# Designing a minibinder against a YlxR domain-containing protein

The target is a YlxR domain-containing protein from Actinomycetes.

Target sequence: MVPVRTCIGSRRRASRSSLLRVVALSDGRVVADPKAVMPGRGAWLTPTVDAYDLAVKRRAFRRALRLDRDPDTSAVLDHIVGLPETTTERPDMTEQAERLMDN

Starting design: NPKLSPPEAILAAYYRPILERIADYINRRADYYRRNPGRDAERIINRLESALDLIDFIILEILD

Folding the sequences together gives this model.
């Protein structure tokens, strides 16, 4: 029997391997945990923009992660759409962007 | 759930904090295995997270 989890956006159950784990950080952000290894309170989301939008509309990140206010979930959306998960401490990305812009 | 009857609302207020404490304990156990991976850590984490999924279903879909 394969592990099954509940998507917080669609409220449908699916295999764990088809879902993205999301984790609340102490600074008020929610981030993607695609290997399901980060410590902390987690929830599961179908990795589609539609499921993400449902989760935002339903306040599901706040509710499932037991938060006092709606968190910043932009890192989860960035992961789903394939953008790099950039921190403010990533100067390497800035150097690459400057090279492209200097053409 | 906005359709909880008054007796159901009393049960929800009583059991929600108990279930949240149990979920916190189970999550701390899962976090131990995330920080200390071993041969069985993935299997144990999966079982603990399955329990969390059921508890979260009860809290979010039945008691809320």
């Amino acid at each position: 029997m394969v592990p099954v989890r509940t998507c917080i956006g669609s409220r449908r159950r699916a295999s764990r391997s088809s879902l993205l784990r999301v984790v609340a950080l102490s600074d008020g952000r929610v981030v993607a945990d695609p290997k399901a290894v980060m410590p902390g309170r987690g929830a599961w989301l179908t990795p589609t923009v539609d499921a993400y939008d449902l989760a935002v509309k339903r306040r599901a990140f706040r509710r499932a992660l037991r938060l006092d206010r709606d968190p910043d979930t932009s890192a989860v959306l960035d992961h789903i759409v394939g953008l790099p998960e950039t921190t403010t401490e990533r100067p390497d990305m800035t150097e690459q962007a400057e090279r492209l812009m200097d053409n | 759930n906005p359709k909880l009857s008054p007796p159901e609302a009393i049960l929800a207020a009583y059991y929600r904090p108990i279930l949240e404490r149990i979920a916190d304990y189970i999550n701390r156990r899962a976090d131990y295995y995330r920080r200390n991976p071993g041969r069985d850590a993935e299997r144990i984490i999966n079982r603990l997270e399955s329990a969390l999924d059921l508890i979260d279903f009860i809290i979010l879909e039945i008691l809320d």

All structures and outcomes here are computed predictions, and none comes from an experiment.

## The P39–G40 loop and the target's arginines

The first variant is D31M/E61D, and the prediction is that binding goes down. On the binder's first helix, D31 packs on the target's P39 and hydrogen-bonds to the backbone of G40. Methionine cannot match that polar contact and only rests against G40. On the second helix, D61 keeps the salt bridge that E61 makes with target R11, while binder E20 loses its bridge to target R66. The missing hydrogen bond is a plausible cost, but the edits are not separated. The starting design remains the running best.

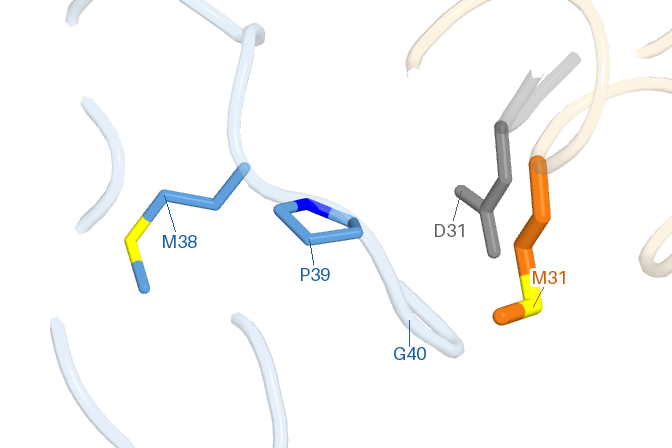
D31M beside target M38, P39 and G40, with the old side chain gray, the new one orange and target residues blue. The close-ups each come from a single predicted structure, whose polar contacts are dashed; some don't hold up in repeat predictions, and the text doesn't count them.

E20A/D53N lowers predicted binding and is not kept. E20, on the first helix, pairs with target R66. D53, on the second, packs on target R5, hydrogen-bonds to T6, including its backbone, and forms a salt bridge with R13. The variant cannot be placed on the target with confidence, so its contacts are unknown. Each edit removes a charge that meets an arginine, and either could be responsible.

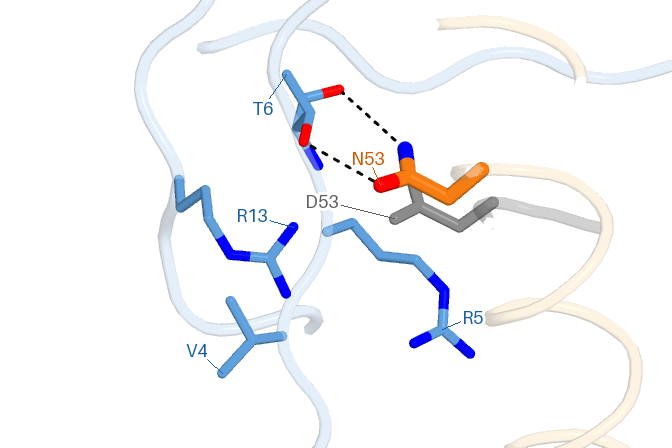
D53N with target V4, R5, T6 and R13.

The E49R variant is expected to bind the target far worse and is dropped. E49, on the second helix, forms salt bridges with the target's R5, R16 and R21. No reliable binding mode emerges with arginine there, and repulsion from that positive cluster is the likely reason.

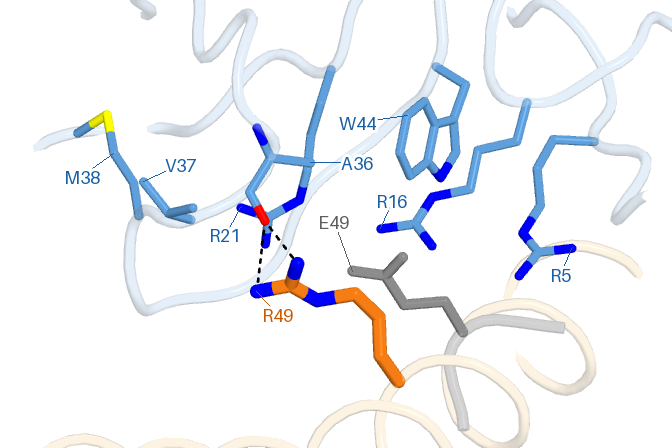
E49R among target R5, R16, R21 and their neighbors.

D31Y/D53S is predicted to lose much of its affinity. Tyrosine puts a bulky ring where D31 meets the target's G40 backbone, and serine is too short and neutral to replace the bridge from D53 to target R13. The modelled complex is too uncertain to show which matters more, and the starting design stands.

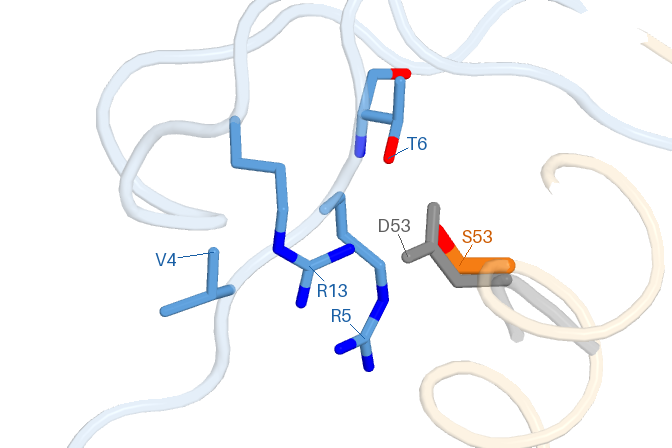
D53S near target V4, R5, T6 and R13, with the variant laid onto the earlier design's pose.

With A23S/D31N in place, the target is predicted to be engaged far better than by the running best. A23, on the first helix, only grazes target R41, whereas the serine hydroxyl hydrogen-bonds to it. N31 keeps the bond to the target's G40 backbone and packs on both P39 and G40. Target R66 also changes salt-bridge partners, from binder D56 to D24. This variant cannot divide the credit between the edits, and both are carried forward as the new running best.

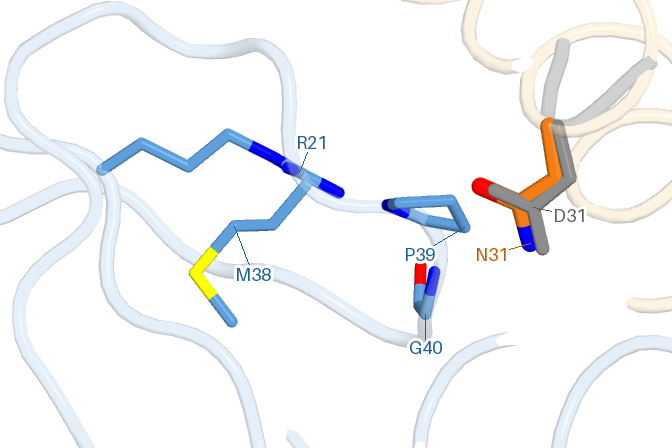
D31N beside target R21, M38, P39 and G40, with the old binder laid onto the new pose.

Compared with that design, D53Y/D64Q is judged far worse in predicted binding and is discarded. It replaces the compact acid facing target T6 and R13 with a large ring, and neutralizes the binder's last residue, which pairs with target R63. No dependable placement results, so lost charge pairing and crowding remain possibilities only.

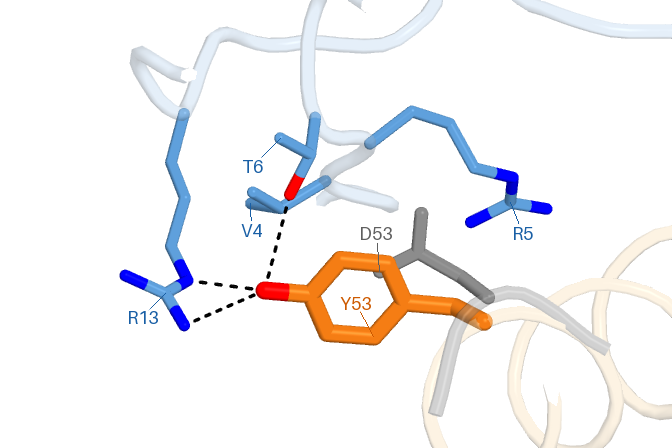
D53Y with target V4, R5, T6 and R13.

E49R is tried again, now on the A23S/D31N design, and the call is that predicted binding falls sharply. In this background E49 bridges target R5 and R16. The complex again becomes uncertain, consistent with a positive charge being unwelcome there, so E49 stays.

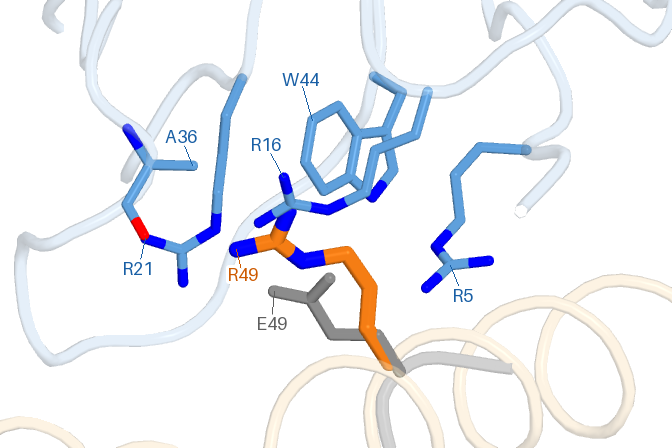
E49R near target R5, R16 and R21, with the variant laid onto the earlier design's pose.

## The first helix along target V37 to R41

N31D/R35Q weakens modelled binding and is not adopted. D31 still bonds to the target's G40 backbone and packs on P39, but no longer packs on G40. One turn along the helix, R35 lies against P39, which the shorter glutamine scarcely reaches. Both edits thin the contact with this loop, and either may contribute.

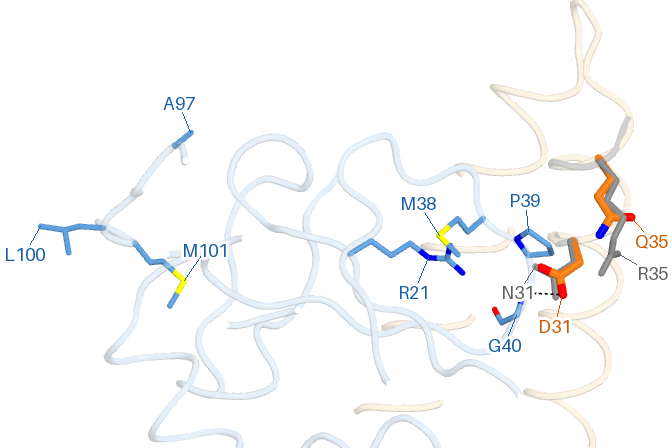
N31D and R35Q with target residues including R21, M38, P39 and G40.

S23Y/N27D is predicted to bind worse, leaving the running best unchanged. Y23 gives up the hydrogen bond to target R41 and leans on R66. N27 bonds to the target's G40 backbone and packs on R41, while D27 hardly meets either. Elsewhere, binder D56 trades target R41 for R66, D24 loses R66, and S50 loses its hydrogen bond to target R5. The pair seems to disturb the polar network around R41.

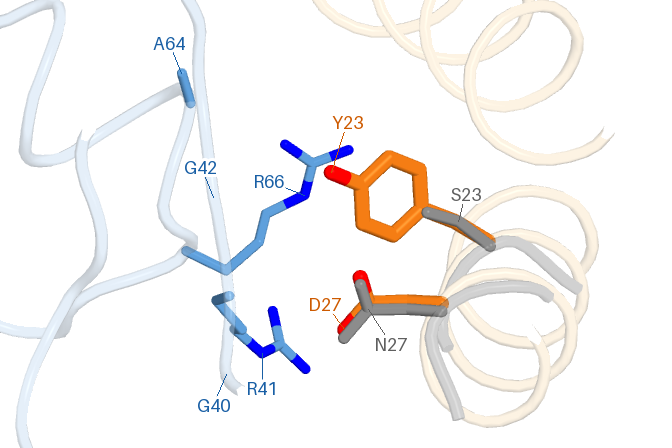
S23Y and N27D with target G40, R41, G42, A64 and R66.

N31D alone is expected to lose affinity, so N31 is retained. Aspartate keeps the P39 contact and the bond to the target's G40 backbone, but loses the packing on G40. This isolates one half of A23S/D31N and shows that, with S23 present, asparagine contributes to the predicted gain. A neutral amide apparently sits closer to this loop than a carboxylate does, even on an arginine-rich target.

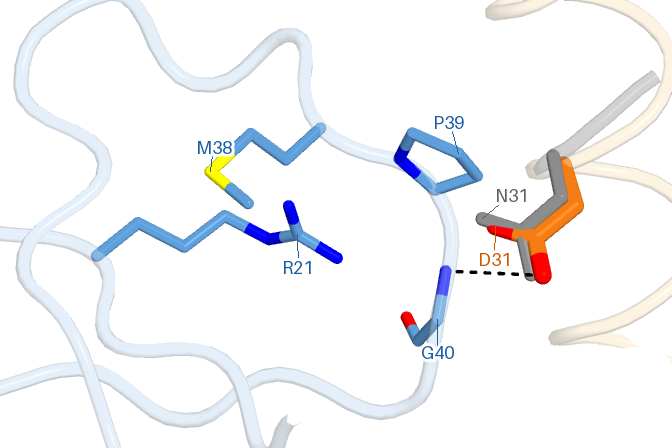
N31D beside target R21, M38, P39 and G40.

With S23W, the modelled complex is weaker than the running best, and the edit is dropped. Tryptophan packs on target R41 and R66 but loses serine's hydrogen bond to R41. Binder E20 and D24 lose contacts with R66, which picks up D56, and N27 stops packing on R41. As with tyrosine, a large ring appears to displace more useful interactions than it supplies.

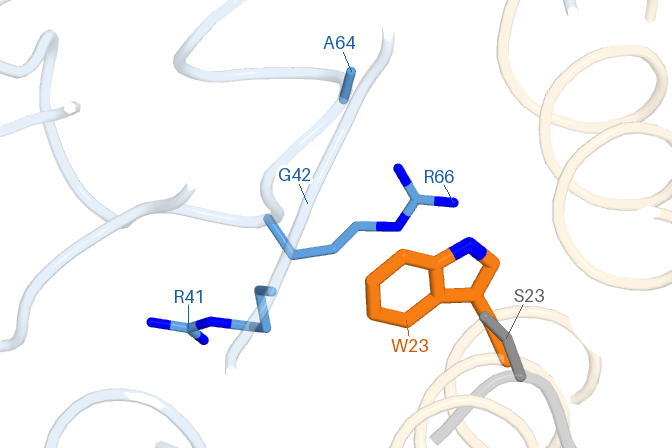
S23W with target R41, G42, A64 and R66.

R34Q/E61Q is judged far worse in predicted binding and is not kept. Binder R34 packs on the target's V37 and P39, though it lies near the like charge of R21. E61 packs and pairs with target R11. The variant has no trustworthy position on the target, so the loss cannot be traced to either site. Any relief of repulsion is evidently not enough.

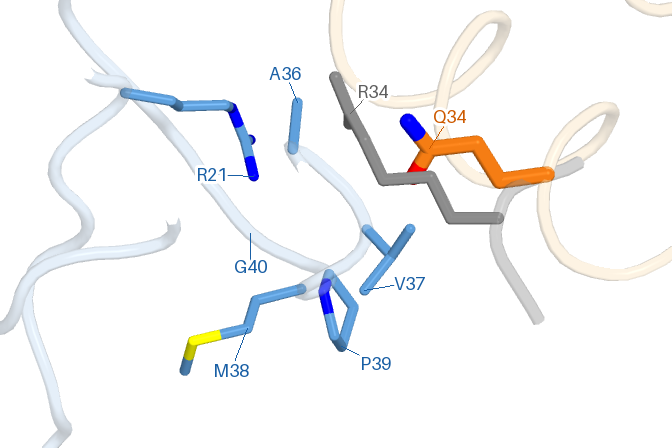
R34Q with target R21 and the A36 to G40 loop.

For N31D/D53E, the call is a steep drop in predicted binding, and neither edit is kept. The complex becomes too uncertain to read. N31D alone costs less, which points to D53E as an added burden. Glutamate preserves the charge, so its extra length probably fits poorly between target T6 and R13.

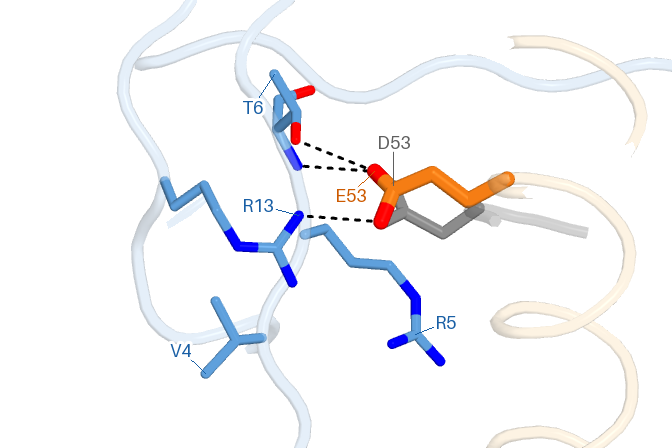
D53E with target V4, R5, T6 and R13.

R34V greatly lowers predicted binding, so R34 stays. Valine still touches the target's P39 but loses V37, and binder R35 also comes away from P39. The like-charge pairing with target R21 is gone, yet the design suffers. The long arginine side chain seems to matter for its reach across the loop, and valine's poor helix propensity may add to the cost.

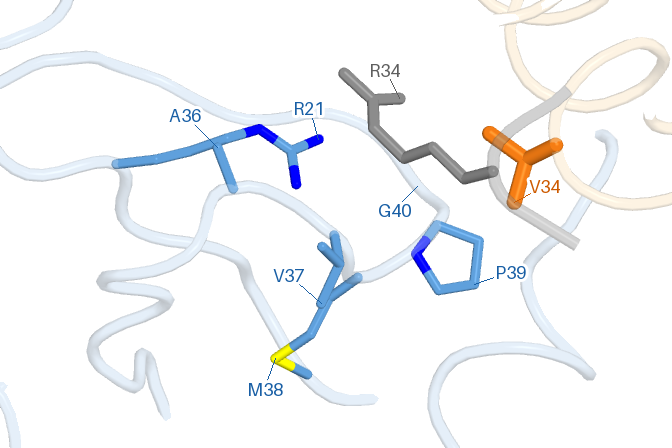
R34V with target R21, V37, P39 and neighboring loop residues.

## The target's C-terminal tail and the R63–R66 patch

The D24K variant is expected to bind better and becomes the running best. D24, on the first helix, forms salt bridges with target R41 and R66. Lysine gives up both and packs on N103, the target's last residue. Binder N31 gains packing and a hydrogen bond with target D102, and R35 gains packing on E98, while E49 loses its bridges to target R5 and R16. A plausible reading is that the charge reversal makes this helix more hospitable to the target's acidic tail, outweighing the lost bridges.

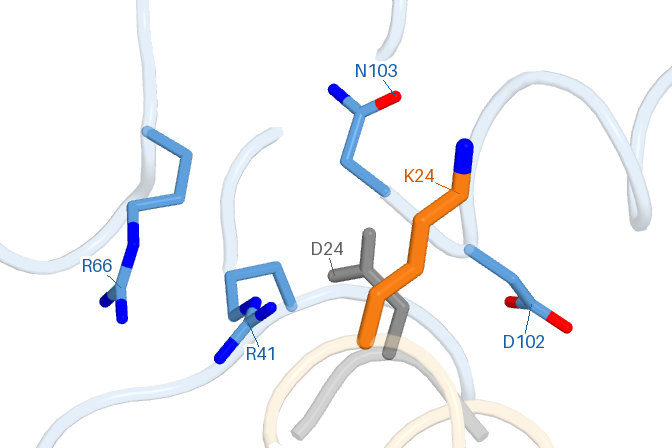
D24K with target R41, R66, D102 and N103.

N31I is predicted to lose affinity against this new running best and is set aside. N31 now hydrogen-bonds to both the target's G40 backbone and D102, and packs on these and P39. Isoleucine keeps only the G40 packing. Binder R34 and R35 leave P39, and R35 loses a salt bridge to D102, although R34 gains a bond to the target's A36 backbone. Like methionine, isoleucine lacks the polar group this position seems to need.

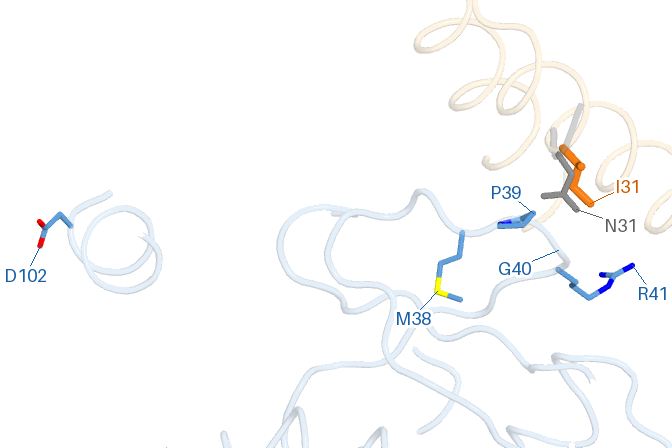
N31I with target M38, P39, G40, R41 and D102.

With L60E in place, predicted engagement is far worse, and the edit is dropped. L60, late in the second helix, packs on target R63 and A64 and hydrogen-bonds to R63 through its own backbone. Glutamate exchanges these contacts for salt bridges with target R11, R63 and R66, and E49 regains its bridges. However, binder S23 loses a hydrogen bond to R66 and N31 loses D102. Exposed charge pairs appear to be a poor substitute for leucine's nonpolar packing.

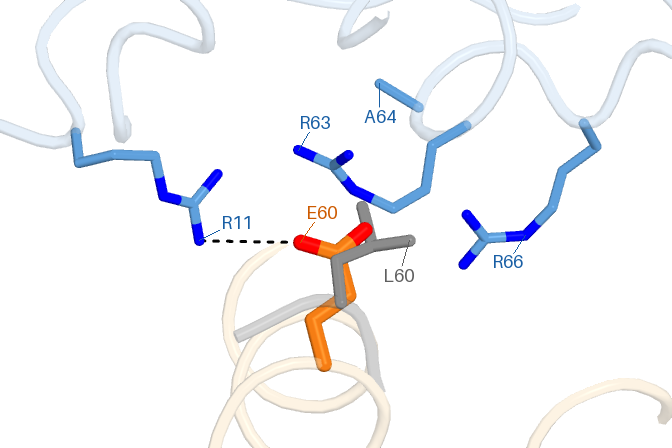
L60E with target R11, R63, A64 and R66.

S23D/L60E is also judged far worse in predicted binding. D23 turns serine's hydrogen bonds with target R41 and R66 into salt bridges, while E60 pairs only with target R11. E49 again recovers its bridges, and E20 loses R66. L60E alone already causes a large loss, so the effect of S23D is unresolved, beyond its failure to rescue the design.

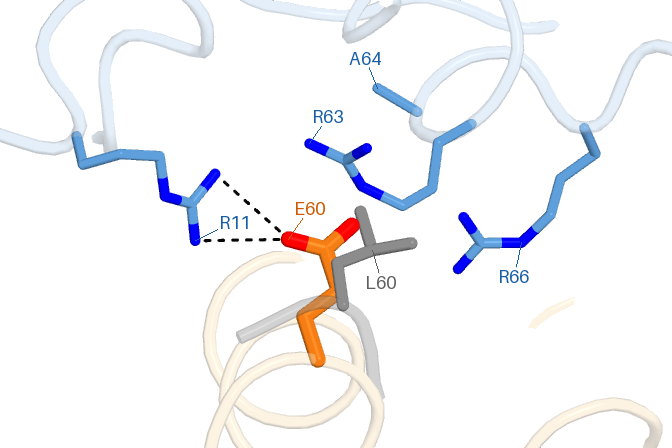
L60E in the S23D/L60E variant, with target R11, R63, A64 and R66.

## What the target asks of a binder

The best design overall carries A23S/D24K/D31N. It is predicted to bind far better than the start, with a confidently modelled interface.

Final design: NPKLSPPEAILAAYYRPILERISKYINRRANYYRRNPGRDAERIINRLESALDLIDFIILEILD

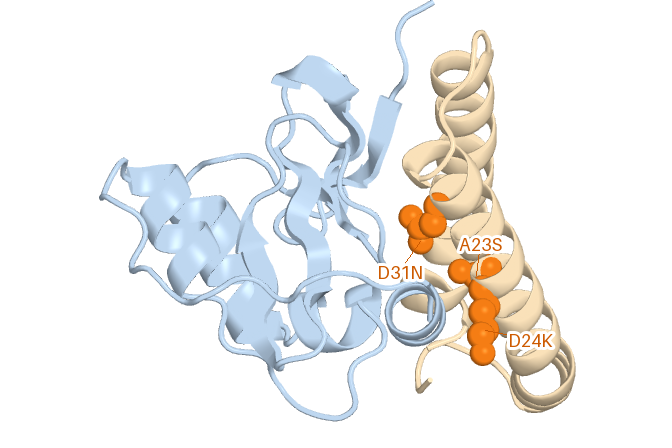
The final complex, with the target pale blue, the binder pale orange and the side chains that differ from the start as orange spheres.

On the first helix, the predictions favor a small polar residue at 23, where serine bonds to target R41 and R66, and asparagine at 31, linking G40 and D102. They favor lysine over aspartate at 24, beside the target's tail, and the long arginine at 34 against V37 and P39. Binder N27, R28 and R35 extend this face across target R41, P39, E98 and D102, and E20 pairs with R66, though none of these is tested alone.

On the second helix, they favor aspartate at 53 for target T6 and R13, and leucine at 60 against R63 and A64. Every variant altering D53 fares worse, although each carries a second edit. Binder N46 and S50 hydrogen-bond to target R5, while D56, E61 and the terminal D64 pair with target arginines. Position 49 should not become arginine, even though E49's salt bridges are absent from the final model.

The predictions argue against large rings at 23, nonpolar or acidic residues at 31, and a short side chain at 34. They also argue against adding acids simply because the target is rich in arginine: removing one at 24 helps, while adding one at 60 is costly despite its new salt bridges.